Reshaping a nanobody against Arabidopsis FKBP16-3

The target is the FKBP-type domain of the chloroplastic peptidyl-prolyl cis-trans isomerase FKBP16-3 from Arabidopsis thaliana.

Target sequence: GFQVAANYVAMVPSGQIFDSSLEKGLPYLFRVGSGQVIKGLDEGILSMKAGGKRRLYIPGPLAFPKGLVSAPGRPRVAPNSPVIFDVSLEFIP

Starting nanobody, numbered sequentially rather than by an antibody scheme: QLQLVESGGGLVQAGGSMRLSCAASRNISGNEMGWHRQAPGKQRELVAKILDDITMYADSVKGRFTISRDNTKNTVYLQMNSLKVEDTAVYYCAAHVLELAMDYWGQGTQVTVSS

Predicted structure:
């Protein structure tokens, strides 16, 4: 797996945000293919080019099969719920 | 549960240096680690983050601050050089576990830079 920096906003089907790098002011860092992110994001990034932007519609089995317990103020993600990621793939040298 | 404990804060004169430490209760390799700060009356802001050997910094601290880690001690460091009065804040260690969409926070350590 190679390292990437990506900005993304992660949403439940209603459009409510459960995770966002934009709120933090710097892209998220992770290694693709290493289990650091959900499977659907790993797979979706493999087809993207650096500098690319894409909305990923991730089916439940590739997202949070057991659901996601959210912190206060964030929506719950139901088990096997599909999710949506708006991803902007950045460069890291 | 992941617990994070900061140390190393205190009083320092402008132009000085200080090193903050963040001890984690378990192995943090593979997790995005970072430092945030909150100045009086301001919102908390991200200062620096690290995953493996890759680092990113807020523009306001580039060239002055260095984030690093020691995986054998499950510890993340923030070396702060050329400190300015504007760096005065409570500094928080944070971890973001991407596959859980969860942030874990330390209790914070005060850094006060006097002129």
């Amino acid at each position: 797996g190679f390292q990437v920096a990506a900005n993304y906003v992660a949403m439940v089907p209603s459009g409510q945000i459960f995770d966002s790098s934009l709120e933090k002011g710097l892209p998220y860092l992770f290694r693709v293919g290493s289990g650091q992110v959900i499977k659907g994001l790993d797979e979706g990034i493999l087809s993207m080019k650096a500098g690319g932007k894409r909305r990923l519609y991730i089916p439940g089995p590739l997202a949070f099969p057991k659901g996601l317990v959210s912190a206060p103020g964030r929506p719950r993600v139901a088990p096997n719920s599909p999710v949506i990621f708006d991803v902007s793939l950045e460069f890291i040298p | 549960q992941l617990q994070l404990v900061e140390s190393g804060g205190g009083l320092v004169q402008a132009g000085g240096s200080m090193r903050l430490s963040c001890a984690a209760s378990r192995n943090i390799s593979g997790n995005e680690m970072g430092w945030h700060r909150q100045a009086p009356g301001k919102q908390r802001e991200l200062v620096a983050k690290i995953l493996d050997d890759i680092t990113m910094y807020a523009d306001s601290v580039k060239g002055r601050f260095t984030i690093s880690r020691d995986n054998t001690k499950n510890t993340v460091y923030l070396q702060m050089n050329s400190l300015k009065v504007e760096d005065t804040a409570v500094y928080y260690c944070a971890a973001h576990v991407l596959e859980l969409a969860m942030d874990y926070w330390g209790q914070g350590t005060q850094v006060t830079v006097s002129s």

Every structure and every verdict on binding here comes from computation, not experiment.

How does the combination of E32L, K49N and L98H alter the way the binder recognises the target?

Prediction: Recognition worsens greatly, and the variant has no reliable placement on the target. In the parent sequence, our best design so far, binder E32 hydrogen-bonds to the backbone of target L29, and binder K49 to that of target L26 and P27. Losing these bonds may matter, but three simultaneous replacements leave the cause open.

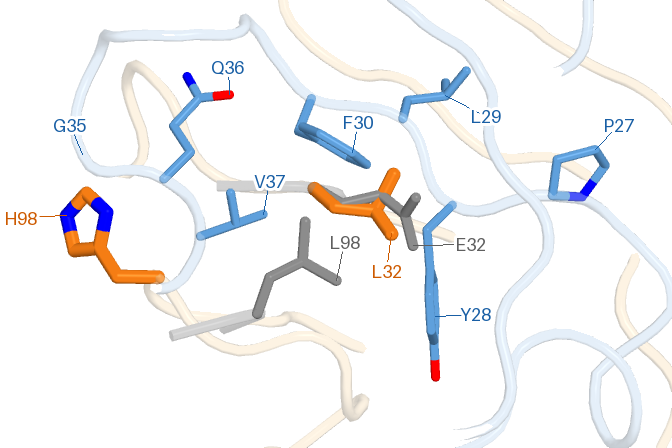
L98H and E32L laid onto the parent's pose, with old side chains gray, new ones orange and target residues, including Y28, L29, F30 and V37, blue. Each close-up shows one of several predicted models, with close polar atoms joined by dashes; only those that persist from model to model count as bonds in the text.

Do G30A, E32Y and H96A together weaken or strengthen the binder's grip?

Prediction: They weaken it, and the binding position becomes uncertain. Alanine cannot reproduce the hydrogen bonds from binder H96 to target D19, K24 and Y28, and tyrosine may be too large for position 32. Neither effect is isolated here.

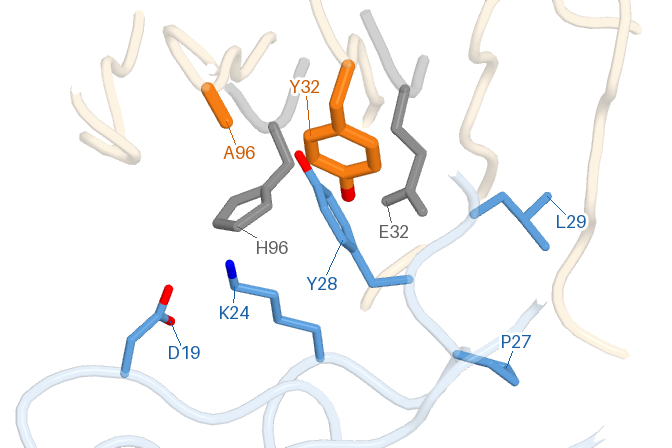
E32Y and H96A beside target D19, K24, Y28 and L29.

Does pairing G30D with L98H compromise binding relative to the parent sequence?

Prediction: No, it is a large improvement, and both replacements carry forward. Binder G30 in CDR1 only grazes target Q36, whereas aspartate forms a salt bridge with target R31 and hydrogen-bonds through its backbone to Q36. In CDR3, H98 keeps leucine's contacts with target Y28, F30 and V37 and adds hydrogen bonds to target Y8 and the L29 backbone. Both positions gain polar partners, so either could contribute.

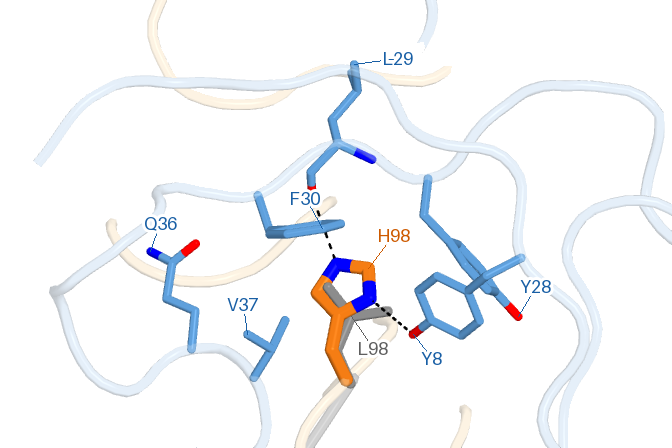
L98H among target Y8, Y28, L29, F30 and V37.

Would swapping the parent sequence for the E99G variant improve our binder?

Prediction: No, it is a severe setback, with no dependable model of the complex. Binder E99 rests against target Q36 and V37 and shares a backbone-to-backbone hydrogen bond with Q36. Glycine could still make that bond, but its flexibility may loosen the loop that presents it.

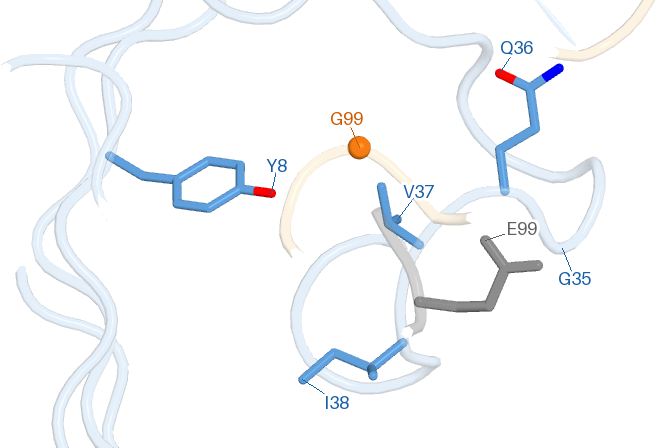
E99G laid onto the parent's pose, near target G35, Q36, V37 and I38.

Does the variant with H96D and E99K show higher predicted affinity than the parent sequence?

Prediction: No, it is much diminished, and the new contacts cannot be assigned. Binder H96 hydrogen-bonds to target D19 and K24, and a short aspartate might be repelled by the first while failing to reach the second. This variant alone cannot separate that from the charge reversal at position 99.

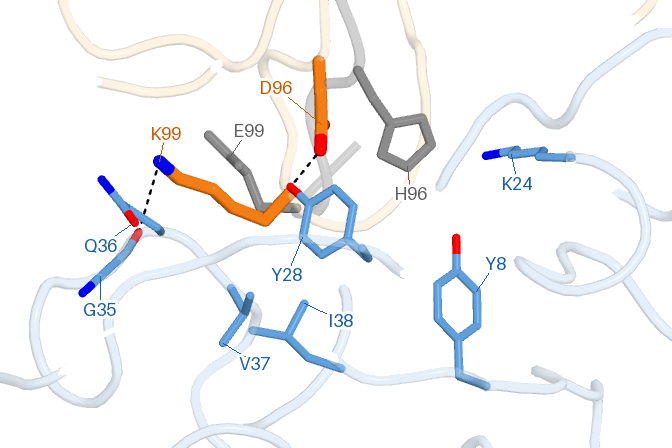
E99K and H96D with target K24, Y28, Q36 and V37.

How do I54M and M56V, both in CDR2, alter recognition of the target?

Prediction: Recognition worsens. Binder M54 gives up target I92 and spreads over V4, A5, F91 and P93, while binder V56 exchanges target P27 for L26 and F91. Binder K49 also loses touch with target L29. The original side chains may fit this largely nonpolar patch more snugly, though the contacts offer no clear explanation.

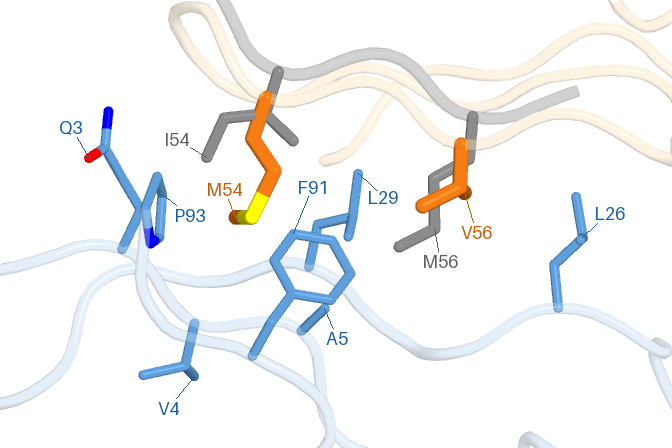
I54M and M56V against target Q3, A5, L26, L29, F91 and P93.

Does H98L, on its own, weaken or strengthen the grip?

Prediction: It weakens it sharply. Leucine still lies against target Y28, F30 and V37, but cannot make histidine's hydrogen bonds to target Y8 and the L29 backbone. Binder E99 also loses its packing against target Q36 and V37. With binder D30 held constant, we see that H98 matters in its own right, probably because it combines packing with hydrogen bonding.

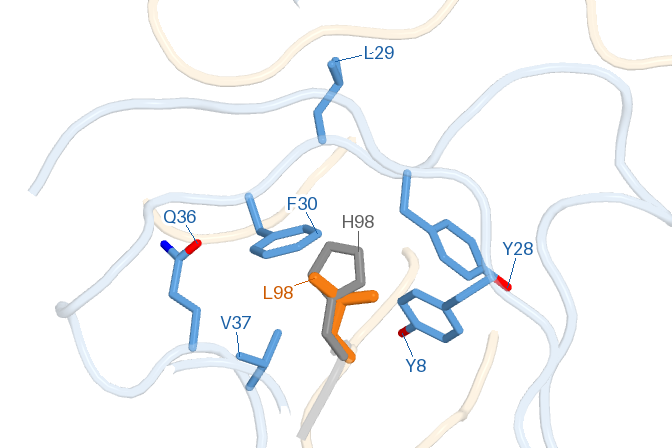
H98L surrounded by target Y8, Y28, L29, F30 and V37.

Does E99K alone compromise binding?

Prediction: No, it is an improvement, and K99 joins the parent sequence. The backbone bond to target Q36 survives, while packing against Q36 and V37 drops away, so the contacts do not explain the gain. The result does suggest that H96D, alone or in combination, is the trouble in the earlier pairing.

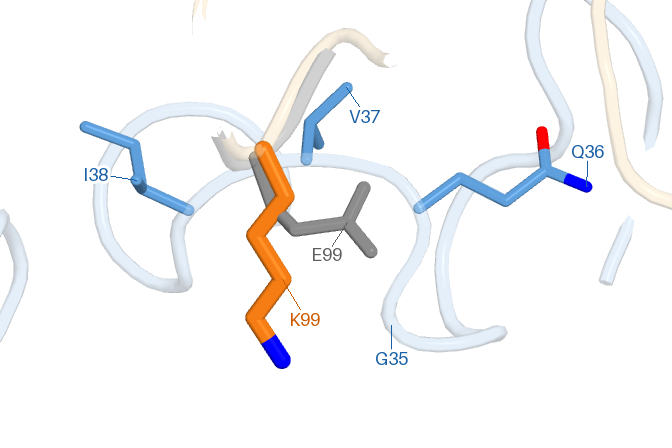
E99K alongside target G35, Q36, V37 and I38.

Would adopting M56L, H96Y and H98L together improve our binder?

Prediction: No, it is a major setback. Binder L56 keeps methionine's neighbours and adds target L26. Binder Y96 stays against target Y28 but loses the hydrogen bonds to D19 and K24, and binder L98 loses the bond to the target L29 backbone. Both now bond to Y28 through their own backbones, which apparently does not compensate.

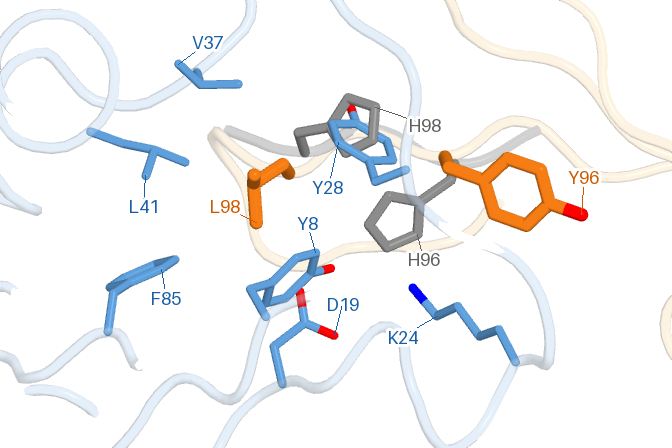
H98L and H96Y with target Y8, D19, K24, Y28 and V37.

Does the variant carrying E32F and H98M show enhanced predicted affinity?

Prediction: No, it is greatly diminished, and no convincing bound arrangement emerges. Binder E32 and H98 both hydrogen-bond to the backbone of target L29. Phenylalanine and methionine are poorly equipped for that job, so the pair may leave this stretch of backbone without polar partners.

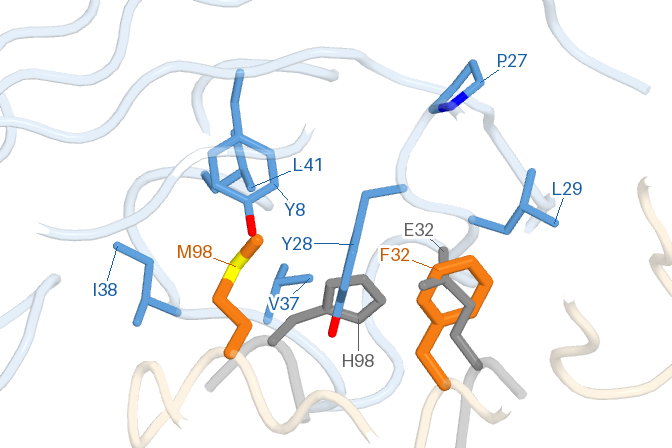
H98M and E32F near target Y8, Y28, L29 and V37.

How do E32D, H96E and M102K alter the way the binder recognises the target?

Prediction: Recognition improves, and all three replacements carry forward. Binder D32 keeps the bond to the target L29 backbone with a shorter side chain, while losing contact with Y28. Binder E96 trades histidine's hydrogen bonds for a salt bridge with target K24 and still leans on Y28. Binder K102 gives up methionine's contact with target A71 and finds no lasting partner. The salt bridge is a plausible benefit, but no single replacement can take the credit from this comparison.

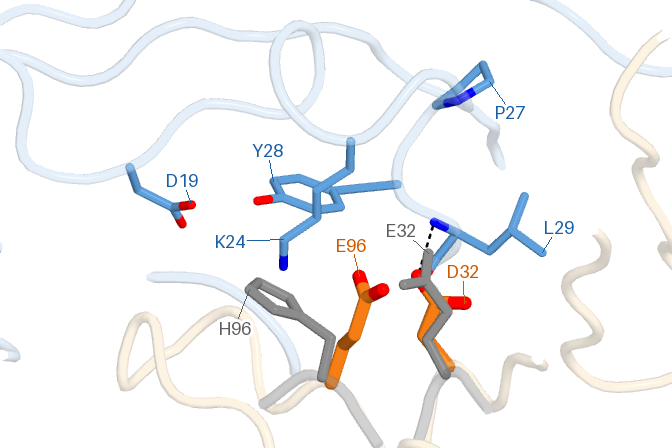
H96E and E32D facing target D19, K24, Y28 and L29.

Does D32W weaken or strengthen the binder's hold?

Prediction: It weakens it drastically, leaving the binder with no well-defined position. Binder D32 sits against target L29 and hydrogen-bonds to its backbone. A bulky indole probably cannot fit that space or stand in for the carboxylate.

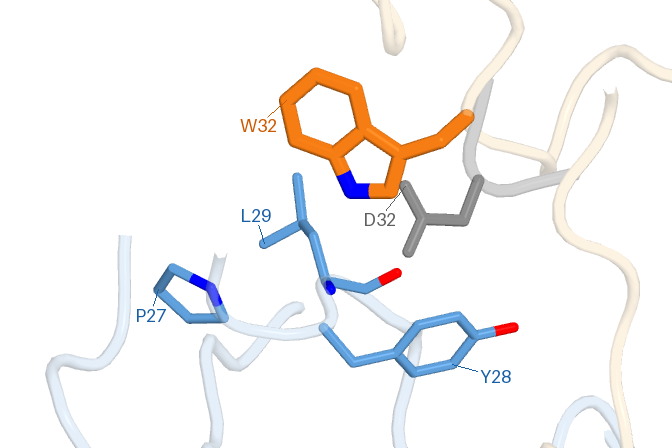
D32W next to target P27, Y28 and L29.

Does D32E compromise binding relative to the parent sequence?

Prediction: Yes, severely. Glutamate touches target L29 and bonds to its backbone just as aspartate does, so the contacts leave the difference unexplained. Perhaps the extra methylene strains the geometry. Whatever the cause, this variant isolates a preference for the shorter acid in the present background.

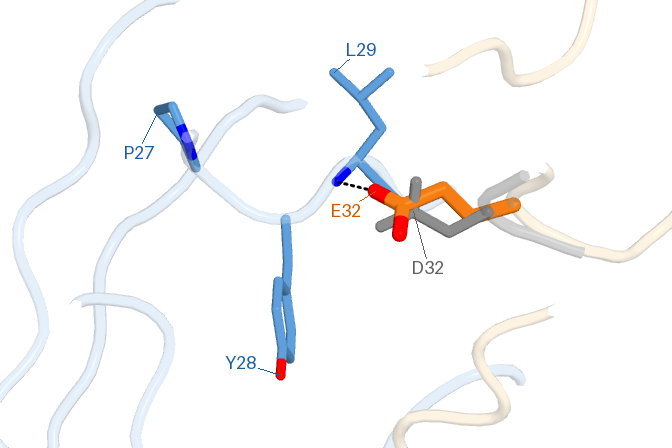
D32E next to target P27, Y28 and L29.

Would swapping the parent sequence for the M56L variant improve our binder?

Prediction: No, it is a lateral change, and M56 stays. Leucine keeps the contacts with target P27 and L29 and loses the one with A5. A similarly sized hydrophobic side chain seems to serve about equally well here.

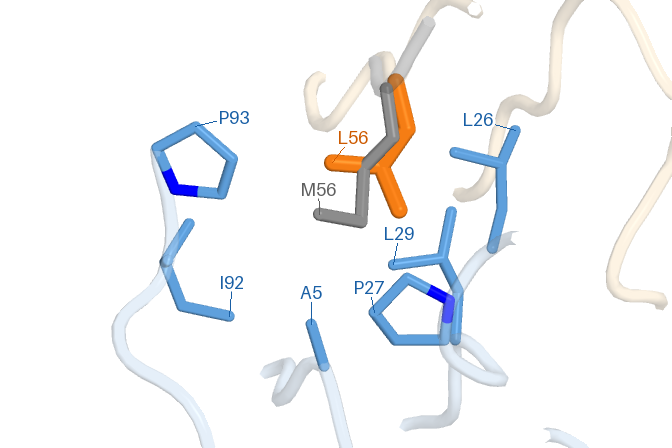
M56L with target A5, P27, L29 and I92.

Does H98L, made in the current parent sequence, enhance predicted affinity?

Prediction: No, it diminishes it. Leucine reaches target Y8, V37, L41 and F85 and bonds through its backbone to Y28, but loses target F30 and the bond to the L29 backbone. Binder K99 also exchanges its backbone pairing with target Q36 for a bond to the G35 backbone. Wider hydrophobic contact apparently does not make up for histidine's particular interactions.

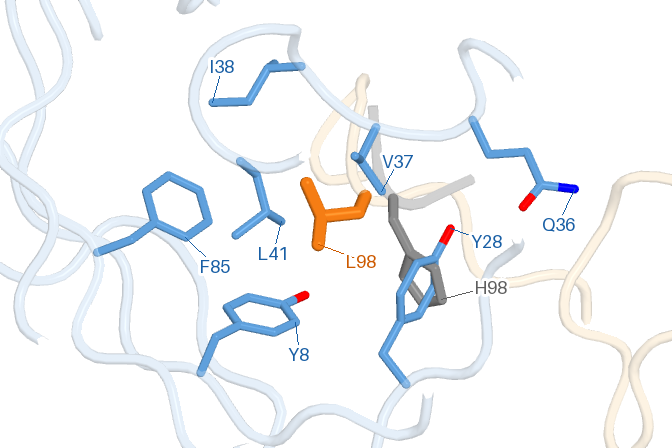
H98L among target Y8, Y28, V37, L41 and F85.

How do D32F, M56V and A101K alter recognition?

Prediction: Recognition worsens greatly, and the complex is too uncertain to read. In the parent sequence, binder D32 bonds to the target L29 backbone, binder M56 covers target A5, P27 and L29, and binder A101 touches target D19. The tryptophan result makes another ring at position 32 suspect, though the other replacements may contribute.

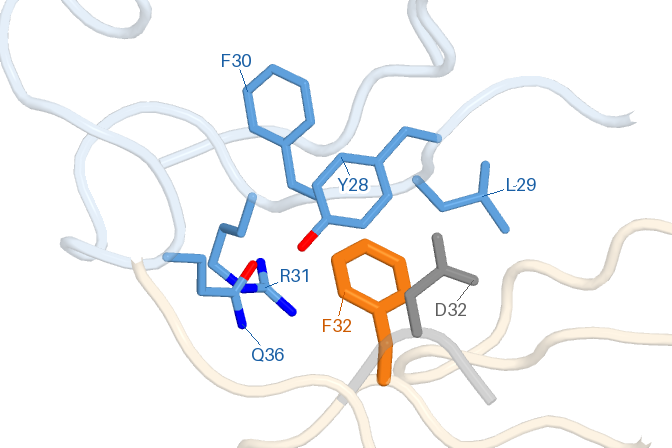
D32F with target Y28, L29, F30 and R31.

Do H98R and K99E together weaken or strengthen the grip?

Prediction: They weaken it greatly, with no trustworthy pose to inspect. Arginine can donate hydrogen bonds, but may be too long for histidine's place beside target Y28 and F30. K99E also undoes an earlier gain, so the cost may be shared.

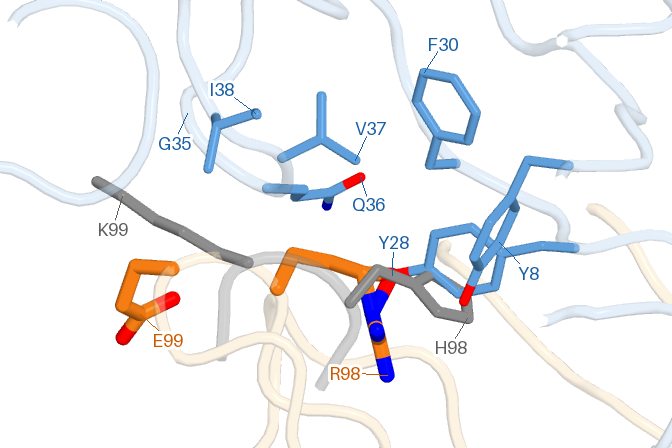
H98R and K99E near target Y28, F30, Q36 and V37.

Does pairing H98V with K99H compromise binding?

Prediction: Yes, heavily, and the variant cannot be placed with any assurance. Valine's side chain cannot make the bond from binder H98 to the target L29 backbone, which fits the pattern seen with leucine. The separate effect of histidine at position 99 remains unknown.

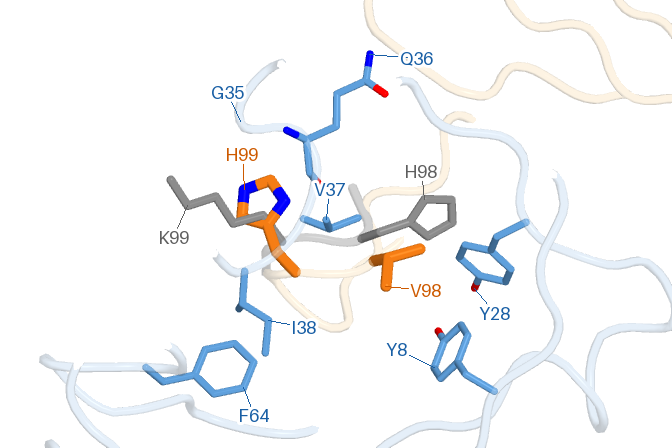
H98V and K99H with target Y8, Y28, Q36, V37 and F64.

The best design overall carries G30D, E32D, H96E, L98H, E99K and M102K, and is predicted to bind far better than the starting nanobody.

Final sequence: QLQLVESGGGLVQAGGSMRLSCAASRNISDNDMGWHRQAPGKQRELVAKILDDITMYADSVKGRFTISRDNTKNTVYLQMNSLKVEDTAVYYCAAEVHKLAKDYWGQGTQVTVSS

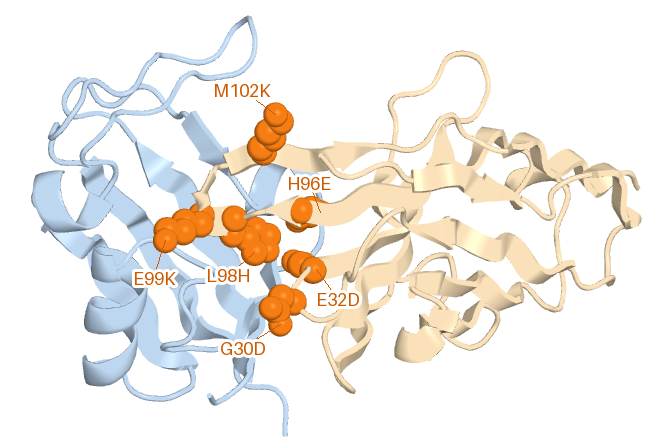
The whole final complex, with the target pale blue, the binder pale orange and the side chains that differ from the start as orange spheres.

What, then, does this target want from a binder? The predictions favor compact polar side chains that hydrogen-bond to the backbone of target L29: aspartate at binder position 32, and histidine at 98, whose ring also lies against target Y28 and F30. Single replacements support both choices. At binder position 99, whose backbone pairs with target Q36, they favor lysine over glutamate.

Around that centre, the favored design meets the target's positive charges with acids, placing binder D30 and D52 at target R31, and binder E96 and D103 at target K24, although none is tested alone. Binder L46, L51, I54 and M56 supply hydrophobic contact along target L26, P27, L29, F30 and I92, with leucine an acceptable alternative at 56.

The predictions disfavor bulky rings at binder position 32, and even glutamate there in the final background, as well as leucine at 98 and glycine at 99. Alanine, aspartate or tyrosine at 96, methionine, arginine or valine at 98, and valine at 56 also fare poorly, but are seen only in combinations. Above all, they favor keeping the bonds to the target's backbone over simply touching more of its surface.